Designing a minibinder against an actinomycete Aha1 family protein

The target is an Activator of Hsp90 ATPase 1 (Aha1) family protein from Actinomycetes, possibly a single domain of it. The binding site pairs a strand near its N-terminus with the face of a neighbouring helix near its C-terminus.

Target sequence: MGHTDVGRAVIDAPPDEVFAALVDEQARTVWLPPAGMTGRFAWFDARPGGGYRMTLTYDDASTPGKSGANTDVVEVRFASVDRPRRIVEEAGFVSDDPDLSGTMAMTWSLEPVGGGTLVTITATDVPDGISTEDHLAAFASTLNNLDQYVTSRR

The starting binder has 66 residues: SEEDELLTVWLLVEDEDGDKEIVKHIVTREELEDLIENGKLPDSDETIEAIWLYDPRNGTLVEPKL

Co-folded model of the target and the binder:
Amino acid sequence: MGHTDVGRAVIDAPPDEVFAALVDEQARTVWLPPAGMTGRFAWFDARPGGGYRMTLTYDDASTPGKSGANTDVVEVRFASVDRPRRIVEEAGFVSDDPDLSGTMAMTWSLEPVGGGTLVTITATDVPDGISTEDHLAAFASTLNNLDQYVTSRR
Amino acid sequence: SEEDELLTVWLLVEDEDGDKEIVKHIVTREELEDLIENGKLPDSDETIEAIWLYDPRNGTLVEPKL
């Protein structure tokens, strides 16, 4: 049985601009990897029923990854894409570790607030191998990256 | 001045039902010290389970030092 993790931040940009960064492959390459990692997409298709496969590589080669060596590999399906308010993703790690098995749902919700956007990430069915504190720290890192990506382009 | 410097922090908060979330706050250094000492947000019944300081130099989250 998985758990639920939630992260929230206000980004000083309109929902359409934030949403554009969520569905753009180049943008995702820049903002999606947490600090200390880099990412590359094997494929990316942000239409409903599309998806992506991303290899996240730790900058420190000695750090053990969840998918072997110093990497985490994630596969995602876009279950829904409701521009500019909401994306539902079904995500899983490519790993032999049974504590990382299963599919979690990642919901991105964008609400307009005072000229900006309240971004909420809700992850449900999060595998037991991912602690709440570690996952929420990753949410904060990723949301800071998204904020910087979107606001620096204005 | 250093007294007016704003810091980006992320608070892991827990409500009375045990539900947790992480939320971004912008605070002064004095406000950060108060959060660390008190373990609660002002005017909230949520408790602070963890605090991370955002380090803009490398984009990382670190534990705050007093």
């Amino acid at each position: 049985m998985g758990h639920t993790d939630v992260g929230r931040a206000v980004i000083d940009a309109p929902p359409d601009e934030v949403f554009a960064a969520l569905v753009d492959e180049q943008a995702r390459t820049v903002w999606l990897p947490p600090a200390g990692m880099t990412g590359r997409f094997a494929w990316f298709d942000a239409r409903p029923g599309g998806g992506y496969r991303m290899t996240l590589t730790y900058d420190d080669a000695s750090t053990p990854g969840k998918s072997g060596a110093n990497t985490d590999v994630v596969e995602v399906r876009f279950a829904s894409v409701d521009r500019p308010r909401r994306i539902v993703e079904e995500a899983g790690f490519v790993s032999d570790d049974p504590d990382l098995s299963g599919t979690m749902a990642m919901t991105w919700s964008l609400e307009p607030v005072g000229g900006g956007t309240l971004v909420t990430i809700t992850a449900t069915d999060v595998p037991d191998g991912i602690s709440t504190e570690d996952h929420l720290a990753a949410f904060a890192s990723t949301l800071n990256n998204l904020d910087q990506y979107v606001t620096s382009r204005r | 001045s250093e007294e007016d410097e704003l810091l980006t922090v992320w608070l892991l908060v827990e409500d009375e039902d045990g539900d947790k979330e992480i939320v971004k706050h912008i605070v002064t250094r004095e406000e950060l010290e108060d959060l660390i000492e008190n373990g609660k947000l002002p005017d909230s019944d949520e408790t602070i389970e963890a605090i991370w300081l955002y380090d803009p130099r490398n984009g990382t989250l670190v534990e705050p030092k007093l």

Every structure and effect on binding described here is a computed estimate, presumably reasonable but never measured.

At the start, the binder's second strand runs along the target strand, with binder Ile22 and Lys24 making backbone hydrogen bonds to it. Binder Glu21 and Lys24 form salt bridges with target Arg8 and Asp147, respectively, while binder Trp10 and Tyr54 rest against the helix. Each variant changes the best binder so far, called the reference, and is compared with it.

Trp10→Ile/Lys24→Tyr lowers predicted affinity, so the starting design stays. The variant cannot be placed reliably on the target. It gives up both a first-strand ring that lies against the helix and the charge that pairs with target Asp147, and either loss could matter.

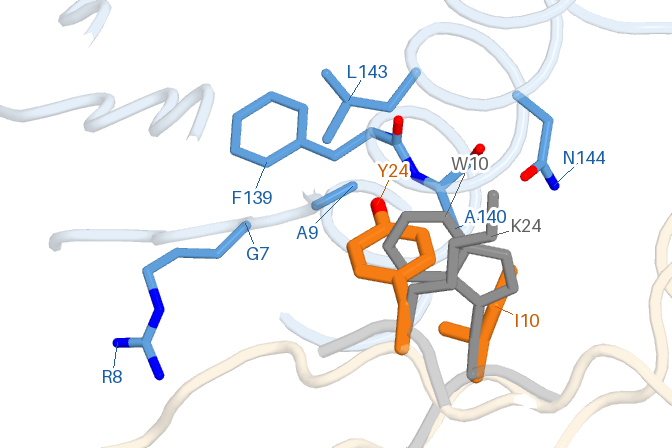
Trp10→Ile/Lys24→Tyr is overlaid on the reference pose near target Arg8, Ala9 and Asn144, with old side chains gray, new ones orange and target residues blue. Each close-up shows one of several predicted models, with close polar atoms joined by dashes; the text goes by what most predictions agree on, which may be fewer bonds.

With Trp10→Phe alone, the modelled interaction gets much stronger, and this becomes the reference. Phenylalanine keeps the packing against target Ala140, Leu143 and Asn144, though it loses the contact with Ala9 and the hydrogen bond to Asn144. Binder Leu12 now reaches target Leu136, and binder Lys20 meets target Thr132 and forms a salt bridge with Glu133. The smaller ring may let the binder settle better along the helix.

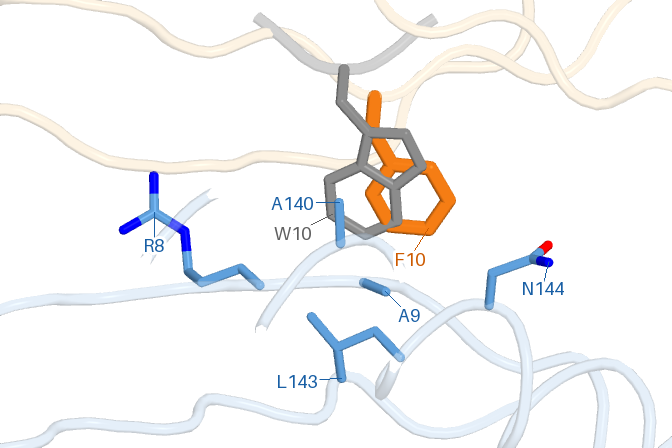
Trp10→Phe is shown beside target Ala9, Ala140, Leu143 and Asn144.

Glu21→Ile/Leu61→Val gives far lower predicted affinity and is dropped. Isoleucine still touches target Val6 and Arg8 but cannot form the salt bridge. On the binder's fourth strand, the shorter valine contacts target Ala137 in place of Ala140 and Asn144. Binder Phe10, Leu12 and Lys20 each lose a helix contact too, and new contacts elsewhere apparently do not compensate.

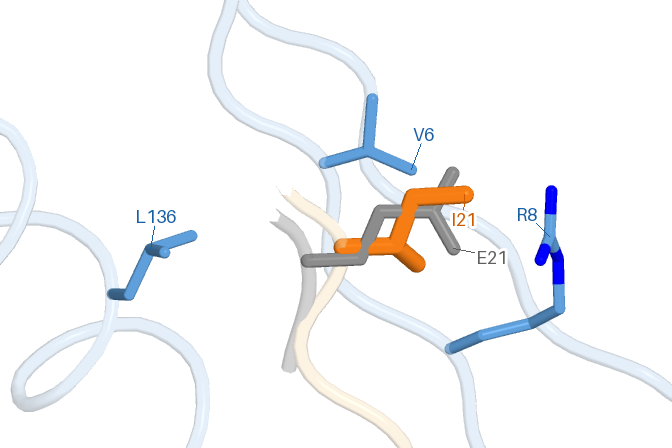
Glu21→Ile appears with target Val6, Arg8 and Leu136.

For Phe10→Met/Ile22→Thr/Lys24→Gln, the modelled interaction is much weaker, and no dependable pose emerges. In the reference, binder Ile22 lies against target Leu136, Phe139 and Ala140, a nonpolar patch that may suit threonine poorly. The binder also loses an aromatic ring and a positive charge, so the blame cannot be assigned.

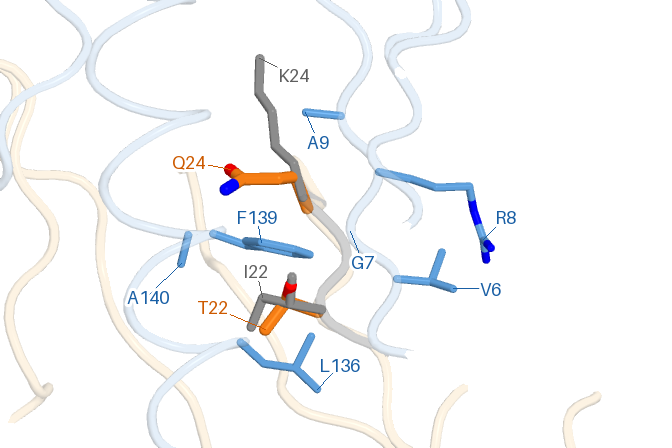
Ile22→Thr and Lys24→Gln are laid onto the reference pose near target Arg8, Ala9, Leu136 and Phe139.

Leu12→Lys/Trp52→Met sharply lowers predicted affinity. Binder Leu12, on the first strand, sits against target Glu133 and Leu136, whereas lysine only grazes Glu133 despite its opposite charge. On the third strand, methionine fails to keep the contact that Trp52 makes with target Ala137. Thinner nonpolar cover over the helix is a plausible cause.

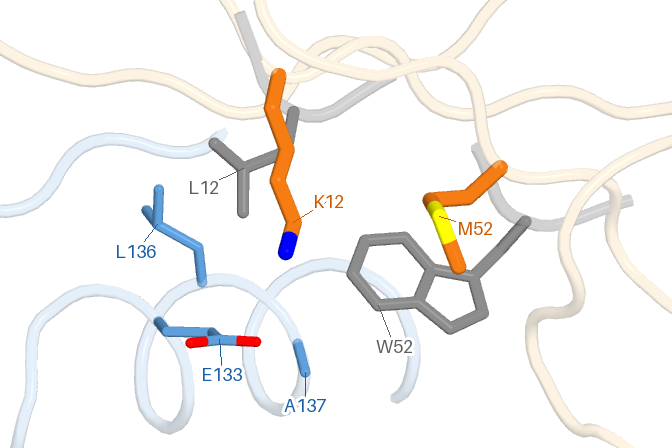
Leu12→Lys/Trp52→Met is drawn with target Glu133, Leu136 and Ala137.

After Lys20→Thr/Tyr54→Trp, the modelled interaction weakens greatly. Threonine, short and uncharged, loses both the contact with target Thr132 and the salt bridge to Glu133. Tryptophan on the third strand still meets target Asn144 but lacks tyrosine's packing and hydrogen bond with Gln148. Polar contacts thus disappear at both ends of the helix, which may explain the decline.

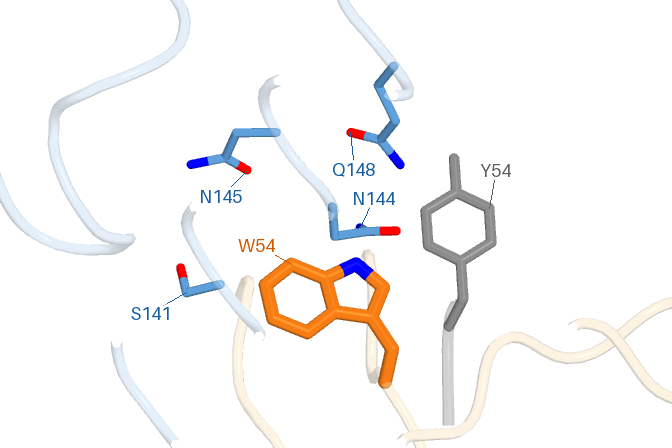
Tyr54→Trp is shown near target Ser141, Asn144 and Gln148.

Leu12→Met/Thr60→Arg raises predicted affinity, and both changes are carried forward. Methionine, flexible and nonpolar, keeps leucine's contacts with target Glu133 and Leu136. On the fourth strand, threonine only brushes target Asn144, while the longer arginine reaches Ala35 in a target loop. This variant alone cannot say which change helps.

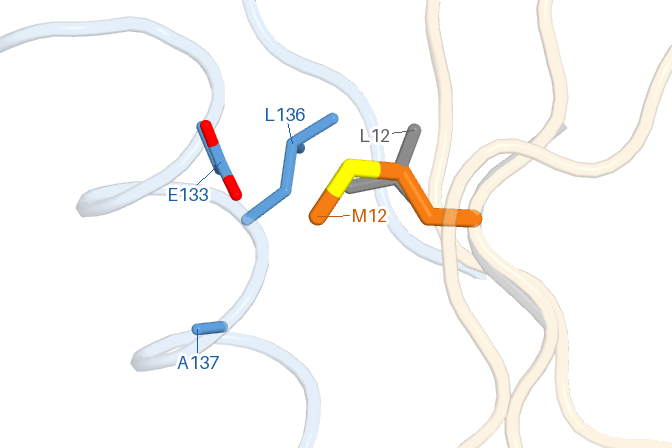
Leu12→Met appears beside target Glu133, Leu136 and Ala137.

Leu6→Lys/Phe10→Trp makes the modelled interaction much weaker. Binder position 6 lies in a loop and has no lasting target contact with either residue. Tryptophan regains target Ala9 and the hydrogen bond to Asn144, but binder Met12, Ile22 and Lys24 each lose a contact. Together with the earlier comparison of these rings, this suggests that tryptophan's bulk disturbs the surrounding fit.

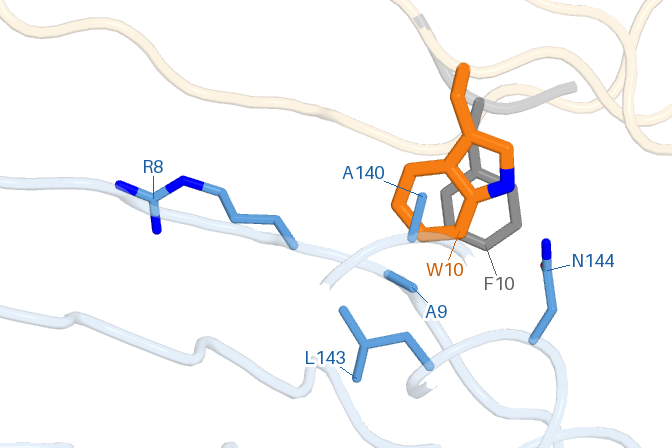
Phe10→Trp is drawn with target Ala9, Ala140, Leu143 and Asn144.

With Ile22→Val/Glu49→Arg, predicted affinity is higher, giving a new reference. Valine preserves the backbone hydrogen bonds to target Val6 and Arg8 and the packing against Leu136 and Ala140, but no longer reaches Phe139. Binder Trp52 picks up target Ala140. Position 49, on the binder's third strand, holds no steady contact before or after. These contacts do not clearly explain the gain.

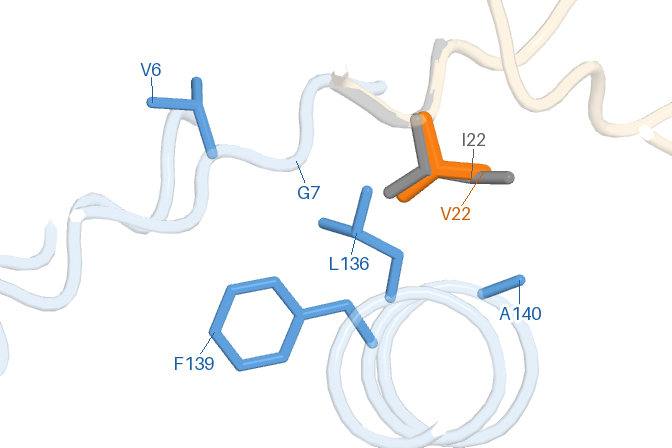
Ile22→Val is shown among target Val6, Leu136, Phe139 and Ala140.

The single change Phe10→Leu leaves predicted affinity far lower. Leucine retains target Ala140 but loses Leu143 and Asn144. Being hydrophobic is apparently not enough here, and the reach and flat face of a ring seem necessary to span all three.

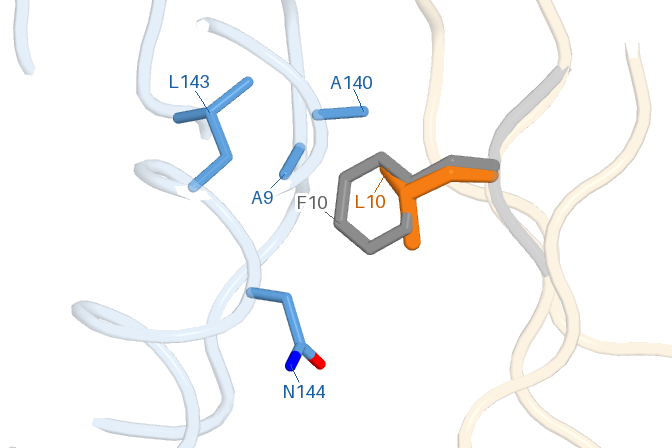
Phe10→Leu appears with target Ala140, Leu143 and Asn144.

Glu5→Arg/Thr28→Ile/Pro64→Leu strengthens the modelled interaction, and all three changes enter the reference. They sit in binder loops without persistent target contacts, and the only difference at the interface is that binder Trp52 leaves target Ala140. The contacts offer no explanation for this result.

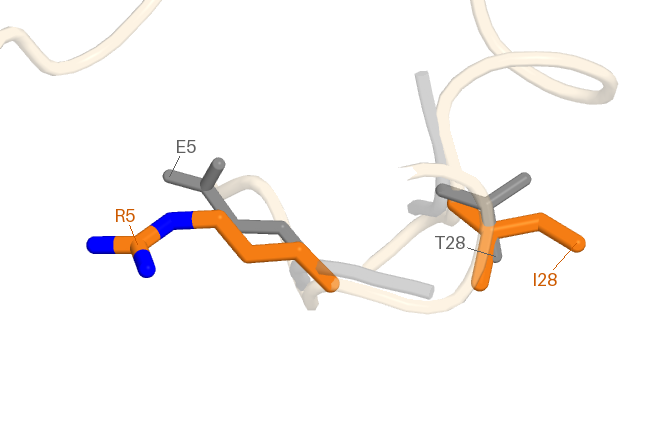
Glu5→Arg and Thr28→Ile are shown with no target residue near enough to draw.

Phe10→Tyr leaves predicted affinity about the same, so phenylalanine stays. Tyrosine covers the same target residues, Ala140, Leu143 and Asn144, and adds a hydrogen bond to the Asn144 backbone. The shared ring probably does the work, with the new bond perhaps only repaying the cost of taking the hydroxyl out of water.

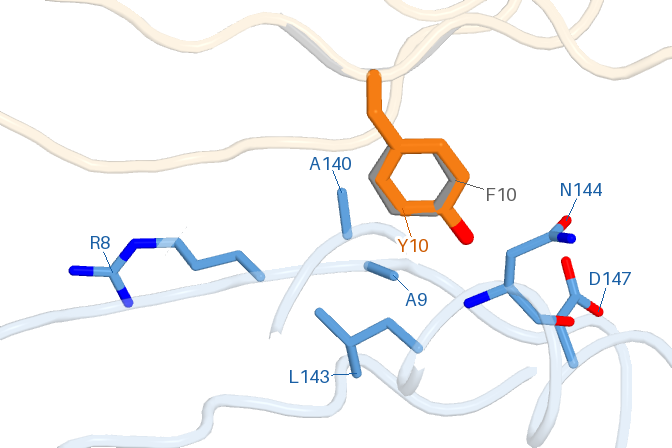
Phe10→Tyr is drawn beside target Ala140, Leu143, Asn144 and Asp147.

In Phe10→Tyr/Arg60→Thr, the modelled interaction is essentially unchanged, and the reference stands. Tyrosine behaves as before, while threonine gives up target Ala35 and only skims Asn144. The arginine's loop contact therefore seems dispensable, which hints that Met12 mattered more in the variant that introduced both.

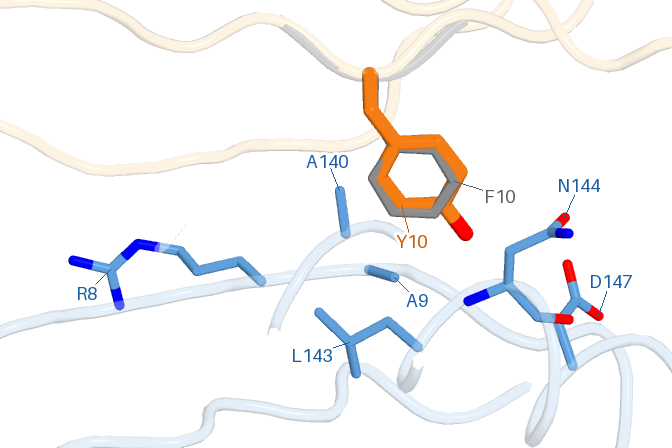
Phe10→Tyr in this variant is shown near target Ala9, Leu143 and Asn144.

Glu21→Tyr/Leu61→Glu brings a large drop in predicted affinity. Tyrosine keeps target Val6 but forfeits the salt bridge to Arg8. Glutamate abandons leucine's packing against target Ala140 and Asn144, and binder Tyr54 and Gly59 lose their hydrogen bonds to the helix. Both variants that alter Glu21 also alter Leu61, so their separate contributions remain unknown.

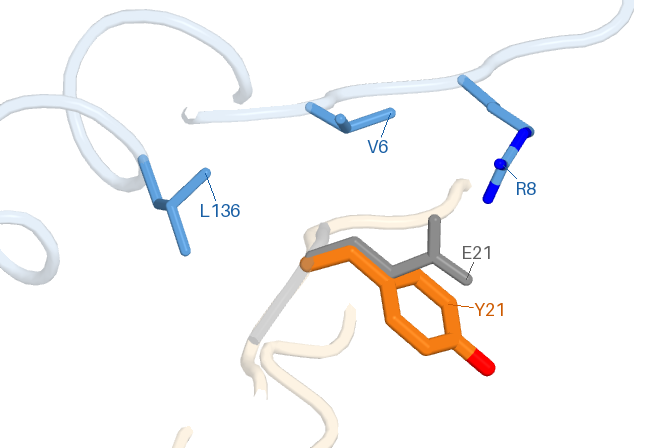
Glu21→Tyr appears beside target Val6, Arg8 and Leu136.

With Phe10→Gly/Lys24→Tyr, the modelled interaction becomes far weaker, and the binder's placement is uncertain. Glycine leaves no side chain to cover the helix and tends to destabilize strands, while tyrosine cannot replace the charge facing target Asp147. Either could contribute.

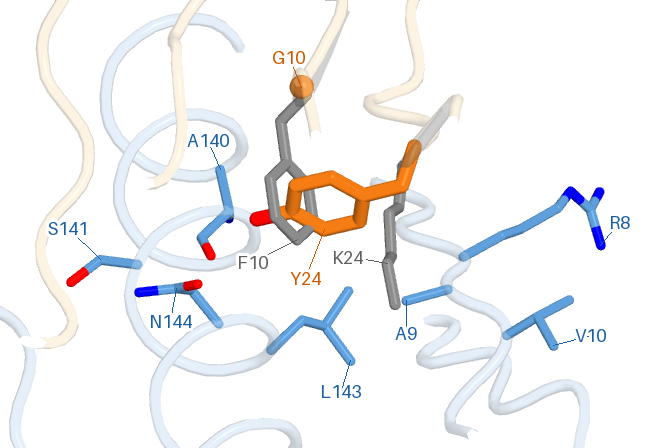
Phe10→Gly/Lys24→Tyr is overlaid on the reference pose near target Ala9, Val10, Ala140 and Leu143.

Lys24→Leu/Arg60→Lys has lower predicted affinity and is not kept. Leucine maintains the backbone pairing with target Arg8 and the contact with Ala9, but loses the hydrogen bond to the Val10 backbone and the salt bridge to Asp147. Lysine at binder position 60 misses target Ala35. Since threonine misses it too without evident cost, the lost polar contacts of Lys24 are the likelier cause.

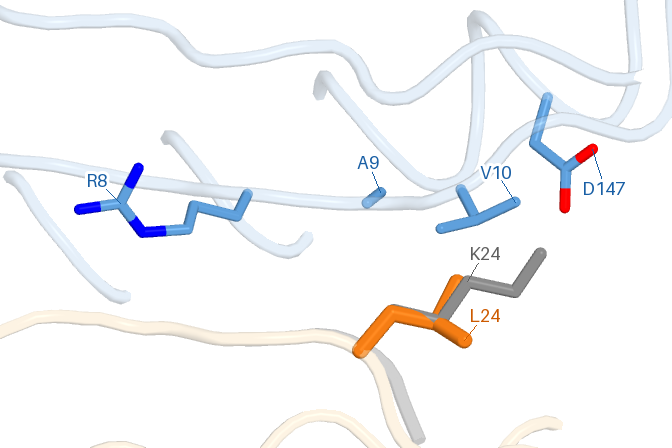
Lys24→Leu is drawn with target Arg8, Ala9, Val10 and Asp147.

The best design overall carries Glu5→Arg/Trp10→Phe/Leu12→Met/Ile22→Val/Thr28→Ile/Glu49→Arg/Thr60→Arg/Pro64→Leu. Its predicted affinity is far higher than that of the start, and its interface is modelled with confidence.

Final sequence: SEEDRLLTVFLMVEDEDGDKEVVKHIVIREELEDLIENGKLPDSDETIRAIWLYDPRNGRLVELKL

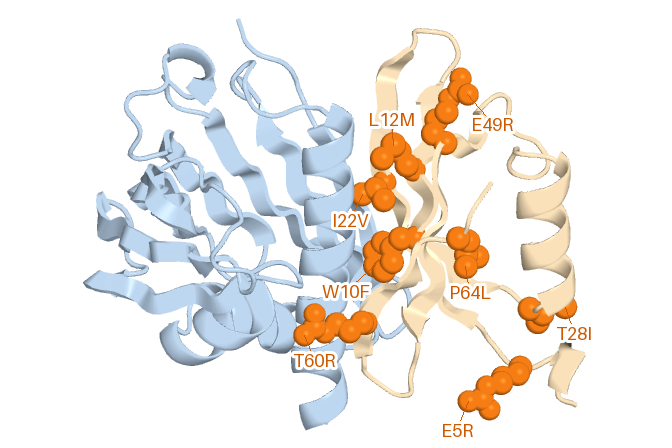
The final complex is shown with the target pale blue, the binder pale orange and the side chains that differ from the start as orange spheres.

Against this target, the predictions favor a binder that pairs one strand with the backbone of target Val6 and Arg8 and covers the adjacent helix. The clearest preference is at binder position 10, where phenylalanine or tyrosine spans target Ala140, Leu143 and Asn144. Around it, they favor nonpolar side chains, as in binder Met12, Val22, Trp52 and Leu61. At the rim, they favor binder Glu21 opposite target Arg8, Lys24 opposite target Asp147, Lys20 near target Thr132 and Tyr54 bonded to target Gln148, though the evidence beyond position 10 comes from combined changes. Binder position 60 appears more tolerant. The predictions argue against tryptophan or a non-aromatic residue at position 10, charges at positions 12 and 61, and giving up the salt bridges of the paired strand for uncharged side chains.